The target is an acetyltransferase (GNAT) family protein from Ferrithrix thermotolerans, possibly a single domain of it.

Target sequence: MKVCPSCVGCENESQADLIEEFNPEFPPEFLPDLRREMRLELLRSRGGPELLEEIEHRNSTGTLSDGLFGFYWAYHMVPVGFVVGEFVKAGASCVVSELFVSEKYRRLGGGGDLLQAVIDLATAKGCKALEVSVLPGDRASKSIMESYGLKARAIVMQLLLS

Starting nanobody, numbered sequentially along the chain: QVQLQESGGGLVQPGGSLRLSCAASGDTSDIIVSGWYRQSPGKQRELVATIPDDPSINHVYSVKGRFTISRENAKNAWYLQMNSLKPEDTGVYYCHAALSDGSESWGQGTQVTVSS

Predicted complex (target, then binder):
């Protein structure tokens, strides 16, 4: 007896798990709550405050980019993850600025699904490269990125001078 | 290991209301999403409503505006308020919990029948 696993090839299976595109200029009502959770986590992480400053600076510049996109991940129709990115260099590159999954909902595959949605979009748009920053010590995120074919290009070394 | 028990189902006339209850016991701290599903005769089981266990997430889902899910944290219980019921709402209603390890728990189901 060959039984199709519920996770592969069965259109009847998951009505509880979805990825939806959104326009970051008109974000879903729940996005601020997820961003607040991400902000709190970044403030506790090595390198996180610096990355958070970058994210907030980019977001505060208003309508600078016409290449912004977003996706959210809903687990059992509860939105618990999102990604925001931007097409840059006249569409030759795609940069992910935010990729977050609420802590209680990690390791359920949503982060990878969000990354795949970005890969699919960037491929359809003809991008030559997709870039995502990963914090030092975040081995789980690095491992997920590598399983999707991303490779580390460089490490930023920093010395703060008084 | 979470056990779920539904109550509140029954027979109701069109336009009536019912409130379903789900009581959870066992390792209830592992619940991350609480919900309700239904299965009508000859159809697949479908999602009716969900509510996150995380109070910082303020978004709930309901398939119909006349159905409202709510949660009572202190009692490990959640509810489905169904108003303006129609014959198409007839079916078996299951409470459901998704757990932090990706597993799910289901109640045995409670019959809701809407008939004139």

All structures and effects on binding described here come from a prediction model, not from laboratory measurement.

The first variant changes the binder's threonine 50 to alanine and serine 56 to aspartate, both in CDR2. Neither has assignable contacts, because the model cannot confidently place the starting nanobody on the target. The pair is disfavored by the calculation. Placement stays uncertain, so contacts offer no explanation.

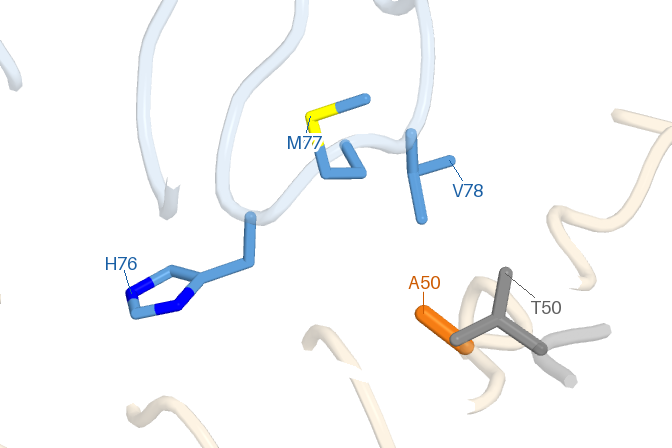
Threonine 50 to alanine near target His76, Met77 and Val78, with the old side chain gray, the new one orange and target residues blue. The close-ups each come from a single predicted structure, whose polar contacts are dashed; a bond that most other predictions lack is treated as absent in the text.

Again from the start, valine 33 to phenylalanine in CDR1 is combined with threonine 50 to glutamine, at positions without established partners. The predicted effect is negative. Both side chains grow, but no reliable complex emerges in which to judge their fit.

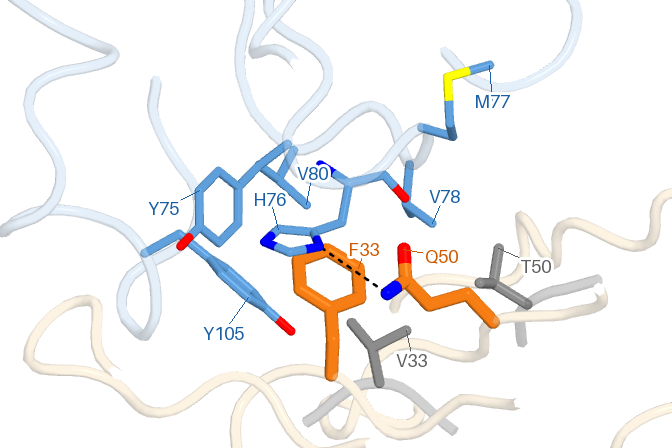
Valine 33 to phenylalanine and threonine 50 to glutamine, with target Tyr75, His76, Val78 and Tyr105.

Isoleucine 32 to lysine in CDR1 comes with alanine 98 to threonine in CDR3, where contacts are equally undefined. This variant is inferior by the score. Both substitutions add polarity, but with the binder still unplaced, the cause is unknown.

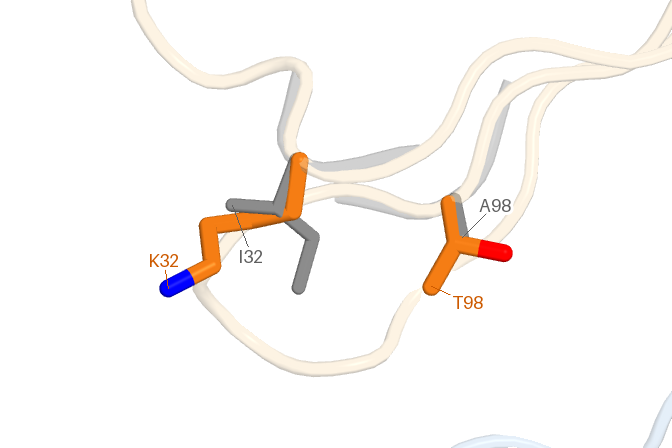
Isoleucine 32 to lysine and alanine 98 to threonine, with the old binder laid onto the new pose and no target residue close enough to draw.

Next is threonine 50 to proline alone, still with no known partner for the threonine. It is predicted to be harmful, and the pose remains unsettled. Proline lacks a backbone NH and restricts the chain, which may disturb the base of CDR2.

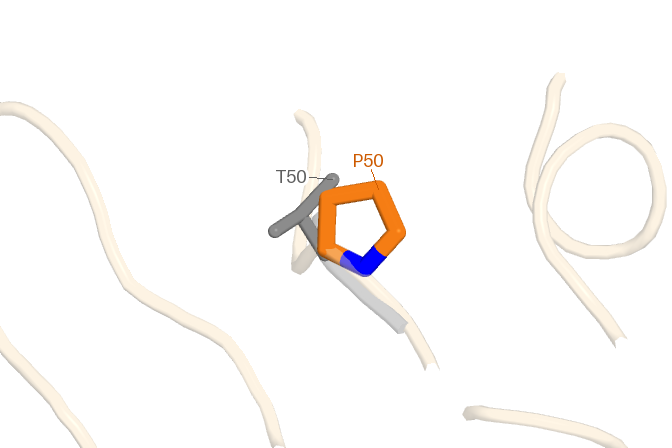
Threonine 50 to proline, with the old binder laid onto the new pose and no target residue within drawing range.

Serine 100 to arginine replaces a small CDR3 residue that has no assignable contacts. The calculation favors it, and this variant becomes the current lead. The model now places the binder confidently, with CDR residues gathered around target residues 75 to 79 and Tyr105. Arg100 itself only grazes target Leu108, so its direct contacts do not explain the gain.

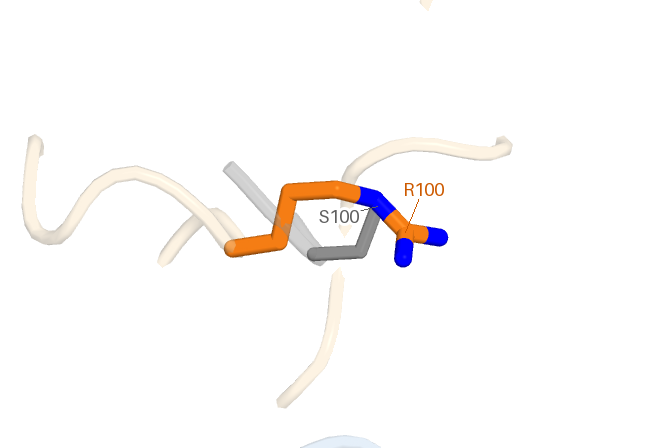
Serine 100 to arginine, with no target residue near enough to be drawn.

Threonine 50 to alanine is now tried alone, on the current lead. Here Thr50 rests against target His76 and hydrogen-bonds to its backbone. The predicted effect is strongly negative. The confident pose disappears, probably because alanine supplies neither the hydroxyl nor as much packing surface.

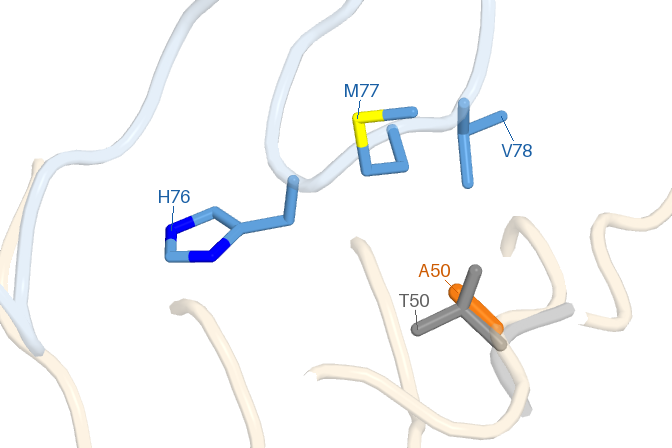
Threonine 50 to alanine beside target His76, Met77 and Val78.

Isoleucine 32 to phenylalanine alters a CDR1 residue that lies against target Tyr75 and Tyr105 and hydrogen-bonds to Tyr105 through its own backbone. The variant is far inferior by the score, and its placement is no longer reliable. A rigid ring may not fit where the branched aliphatic side chain meets the tyrosines.

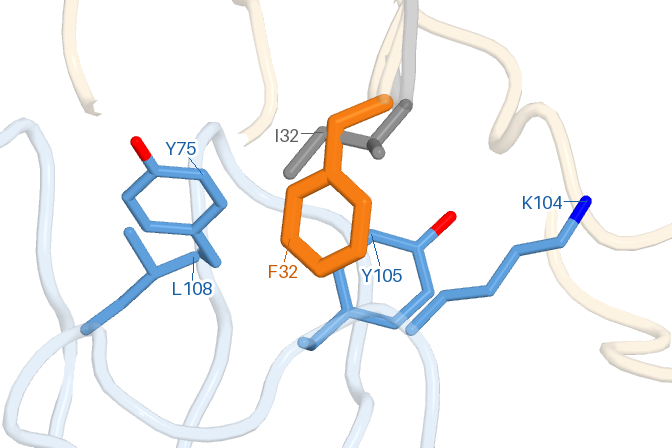
Isoleucine 32 to phenylalanine, laid onto the earlier pose, with target Tyr75, Lys104, Tyr105 and Leu108.

In CDR2, proline 52 to isoleucine replaces a ring that touches Val78, on a strand of the target. The calculation strongly disfavors it. No dependable pose remains. Although isoleucine is hydrophobic like its intended neighbor's side chain, it may be too bulky for this spot.

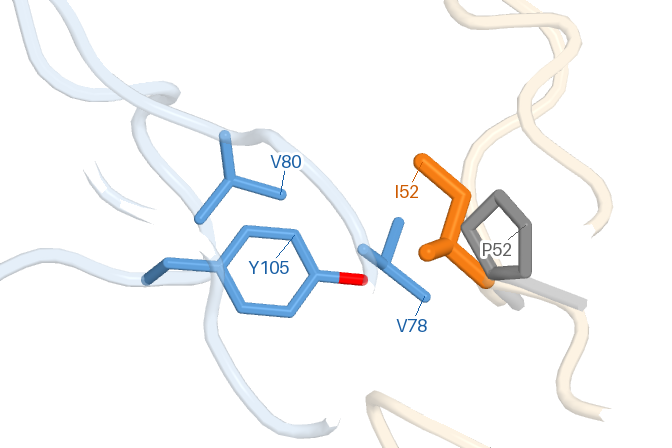
Proline 52 to isoleucine near target Val78, Val80 and Tyr105.

Valine 33 to isoleucine is paired with threonine 50 to arginine. Val33 also contacts target Val78, while Thr50 holds the His76 backbone. Together they are predicted to be very harmful, and the model loses its placement. Enlarging both residues could crowd the target surface, though neither can be blamed separately.

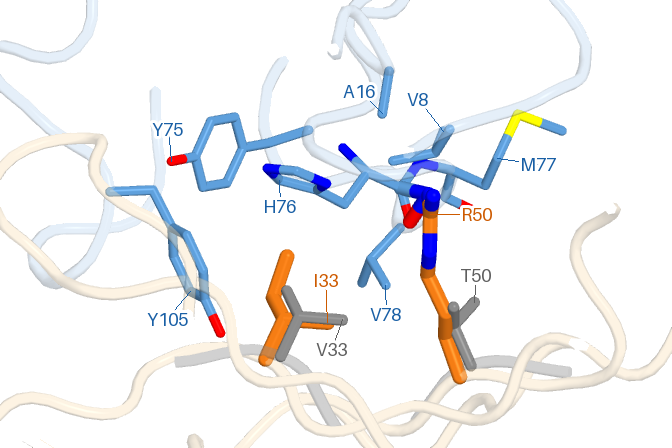
Valine 33 to isoleucine and threonine 50 to arginine, with target Tyr75, His76, Met77 and Val78.

The next variant carries isoleucine 32 to glycine and isoleucine 51 to leucine. Ile32 sits against the target tyrosines, whereas Ile51 in CDR2 only brushes target Val78. The predicted effect is large and negative, with no trustworthy pose. Glycine removes the packing side chain and loosens the backbone, a plausible cause, but the leucine may contribute too.

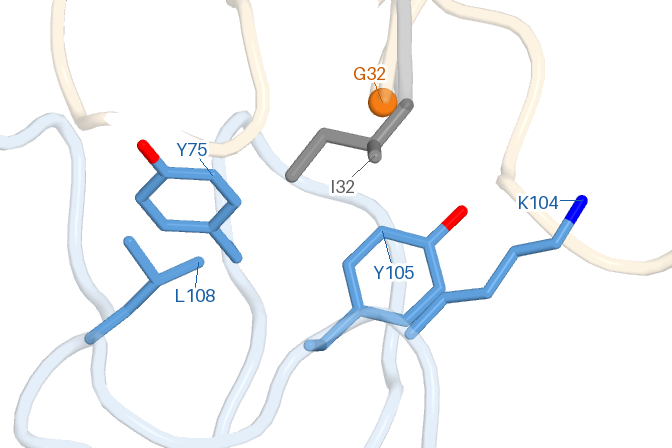
Isoleucine 32 to glycine, laid onto the earlier pose, with target Tyr75, Lys104 and Tyr105.

Threonine 50 to serine accompanies histidine 96 to arginine in CDR3. Both original residues touch target His76. The combination is heavily disfavored by the calculation, and the binder's position becomes uncertain. Serine keeps the hydroxyl, so the loss may reflect the missing methyl group, the long charged arginine, or both.

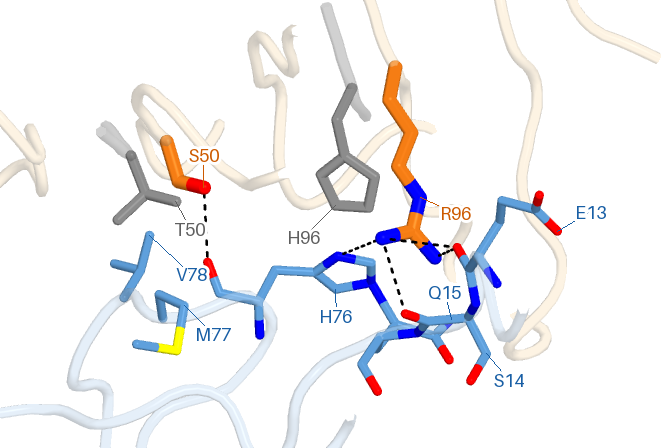
Threonine 50 to serine and histidine 96 to arginine, with target Glu13, Ser14, Gln15 and His76.

Threonine 50 to isoleucine is tested with asparagine 58 to glutamine. Thr50 bonds to the His76 backbone, and Asn58 in CDR2 makes only slight contact with target Asp33. By the score, the variant is much inferior, and it cannot be placed with confidence. Isoleucine keeps the branched shape but cannot make the side-chain hydrogen bond, a likely though unisolated cause.

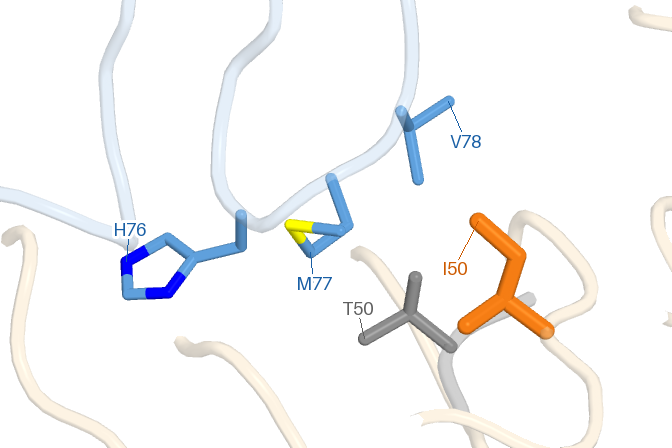
Threonine 50 to isoleucine beside target His76, Met77 and Val78.

Histidine 59 to asparagine in CDR2 comes with glutamate 104 to tyrosine in CDR3. His59 lies against target Phe30 and Pro79, and the binder's Glu104 hydrogen-bonds to target His76. The pair is predicted to be harmful. The pose becomes doubtful, perhaps through losing the ring's packing, the carboxylate's bond, or both.

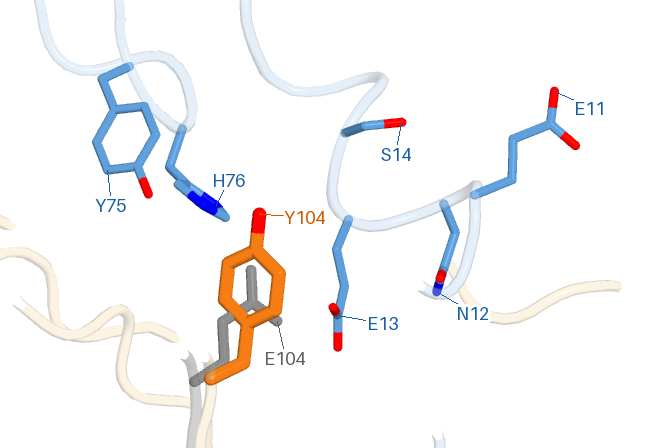
Glutamate 104 to tyrosine, with target Asn12, Glu13, Tyr75 and His76.

Asparagine 58 to phenylalanine is joined by alanine 98 to leucine. Asn58 skims target Asp33, and Ala98 sits against target His76. The calculation disfavors this variant by a wide margin and finds no convincing placement. Leucine may overfill the space by His76, or phenylalanine may suit the acidic neighborhood poorly.

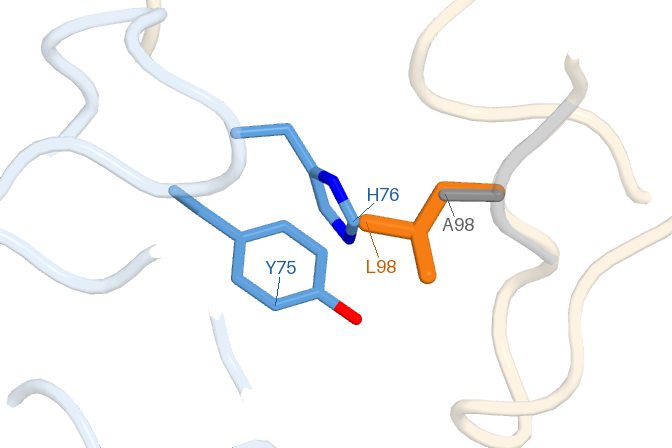
Alanine 98 to leucine, laid onto the earlier pose, with target Tyr75 and His76.

Proline 52 to tyrosine and glutamate 104 to glutamine alter the contacts with target Val78 and His76, respectively. The predicted effect is sharply negative, and the pose is again lost. Excess bulk at 52 would agree with the isoleucine result, although removing the charge at 104 could also matter.

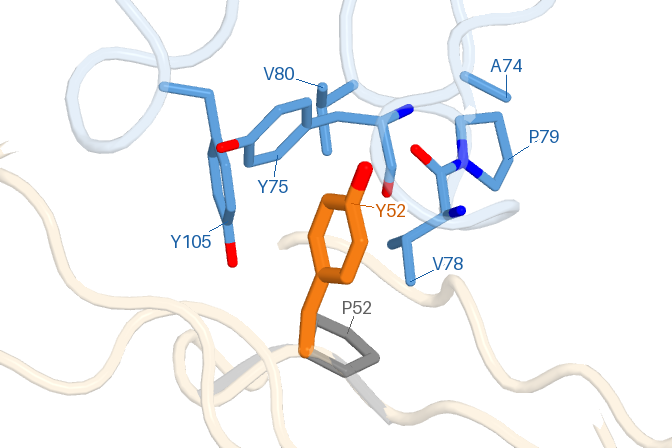
Proline 52 to tyrosine, laid onto the earlier pose, with target Tyr75, Val78, Val80 and Tyr105.

Proline 52 to threonine is combined with aspartate 101 to glycine in CDR3. Pro52 contacts target Val78, and Asp101 only grazes target Leu108. This variant is far superior by the score and becomes the current lead. Thr52 reaches both Val78 and Tyr105, while Gly101 remains marginal to Leu108. Elsewhere, binder Val33 gains contact with target Tyr75, binder Tyr37 hydrogen-bonds to His76, and binder Asp53 trades its salt bridge with target Lys104 for a hydrogen bond through its own backbone. Compact threonine may fit where larger residues do not, and glycine may relax CDR3, but their contributions cannot be separated.

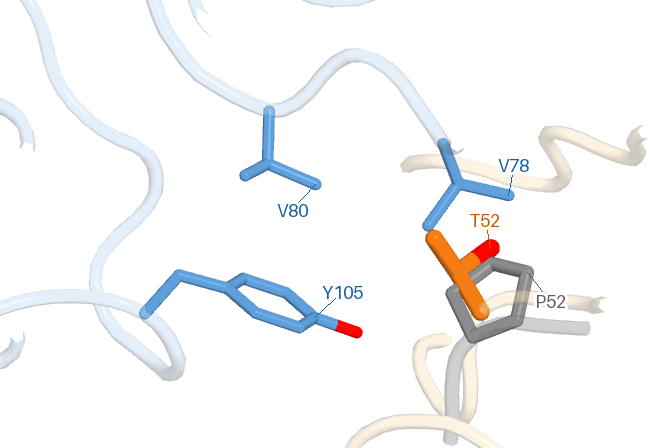
Proline 52 to threonine near target Val78, Val80 and Tyr105.

On that background come isoleucine 57 to leucine in CDR2 and alanine 98 to valine. Ile57 touches Leu34 in a target helix, and Ala98 touches target His76. The pair is predicted to be helpful, and both are kept. Leu57 now lies against target Asp33, and Val98 contacts Tyr75 as well as His76. Binder Arg100 gains a salt bridge to target Glu103, while binder Tyr37 and His96 lose their interactions with His76. Valine plausibly adds nonpolar surface without leucine's length or threonine's hydroxyl, but every substitution at 98 has had a companion, so this remains an inference.

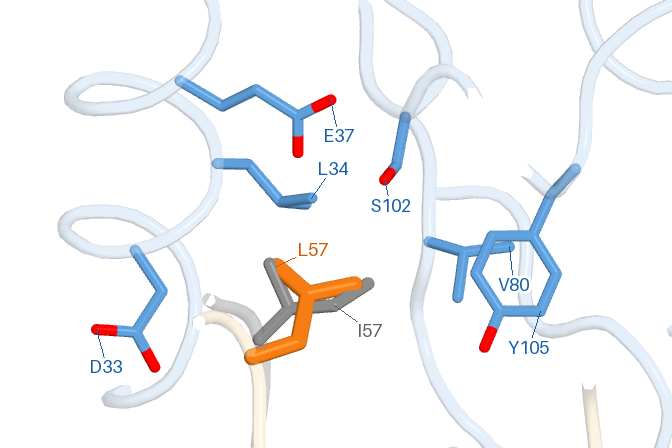
Isoleucine 57 to leucine, with target Asp33, Leu34 and Glu37.

This variant is the best overall, with a confident predicted interface and a large computed advantage over the start. It carries proline 52 to threonine, isoleucine 57 to leucine, alanine 98 to valine, serine 100 to arginine and aspartate 101 to glycine.

Final sequence: QVQLQESGGGLVQPGGSLRLSCAASGDTSDIIVSGWYRQSPGKQRELVATITDDPSLNHVYSVKGRFTISRENAKNAWYLQMNSLKPEDTGVYYCHAVLRGGSESWGQGTQVTVSS

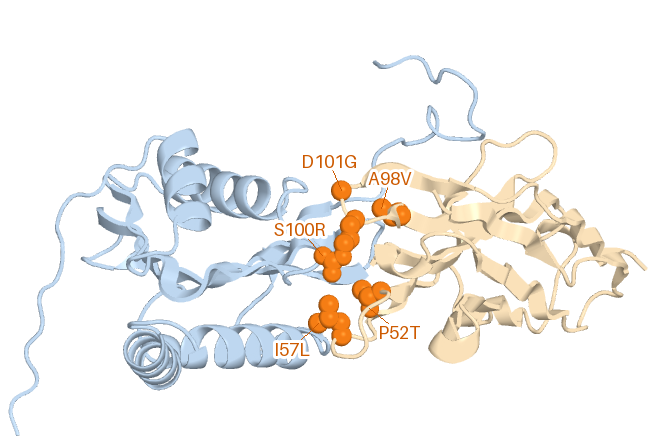
The final complex, with the target pale blue, the binder pale orange and side chains that differ from the start as orange spheres.

The predictions favor a binder that covers target residues 75 to 79 and Tyr105 with modestly sized side chains. Position 50 is best left as threonine, whose shape and hydroxyl suit His76 and its backbone; every variant replacing it is disfavored. Position 32 favors isoleucine, which ends up against target Lys104 and Tyr105 and keeps its backbone bond. Compact, branched residues fill in around them: binder Val33 against Tyr75 and Val78, Thr52 against Val78 and Tyr105, and Val98 against Tyr75 and His76.

Around this center, binder His59 provides a ring that can both pack and hydrogen-bond, touching target Phe30, Asp33, Leu34 and Pro79 and bonding to Asp33 and the Pro79 backbone. Binder Leu57 adds aliphatic contact with the same helix. Framework residues Leu47 and Tyr61 cover target Met77, while Gln44 and Arg45 meet target Asn12 and Val8. Position 100 favors arginine over serine, the only gain isolated to one substitution, and glycine accompanies it at 101. The modelled charge match is imperfect, however: Arg100 pairs with target Glu103 but lies near Lys104, and binder Asp54 sits near target Glu37.

The calculation argues against phenylalanine at 32, isoleucine at 52, and alanine or proline at 50, each tested alone. With less certainty, because they come in pairs, it also discourages lysine or glycine at 32, larger residues at 33, tyrosine at 52, leucine at 98 and asparagine at 59.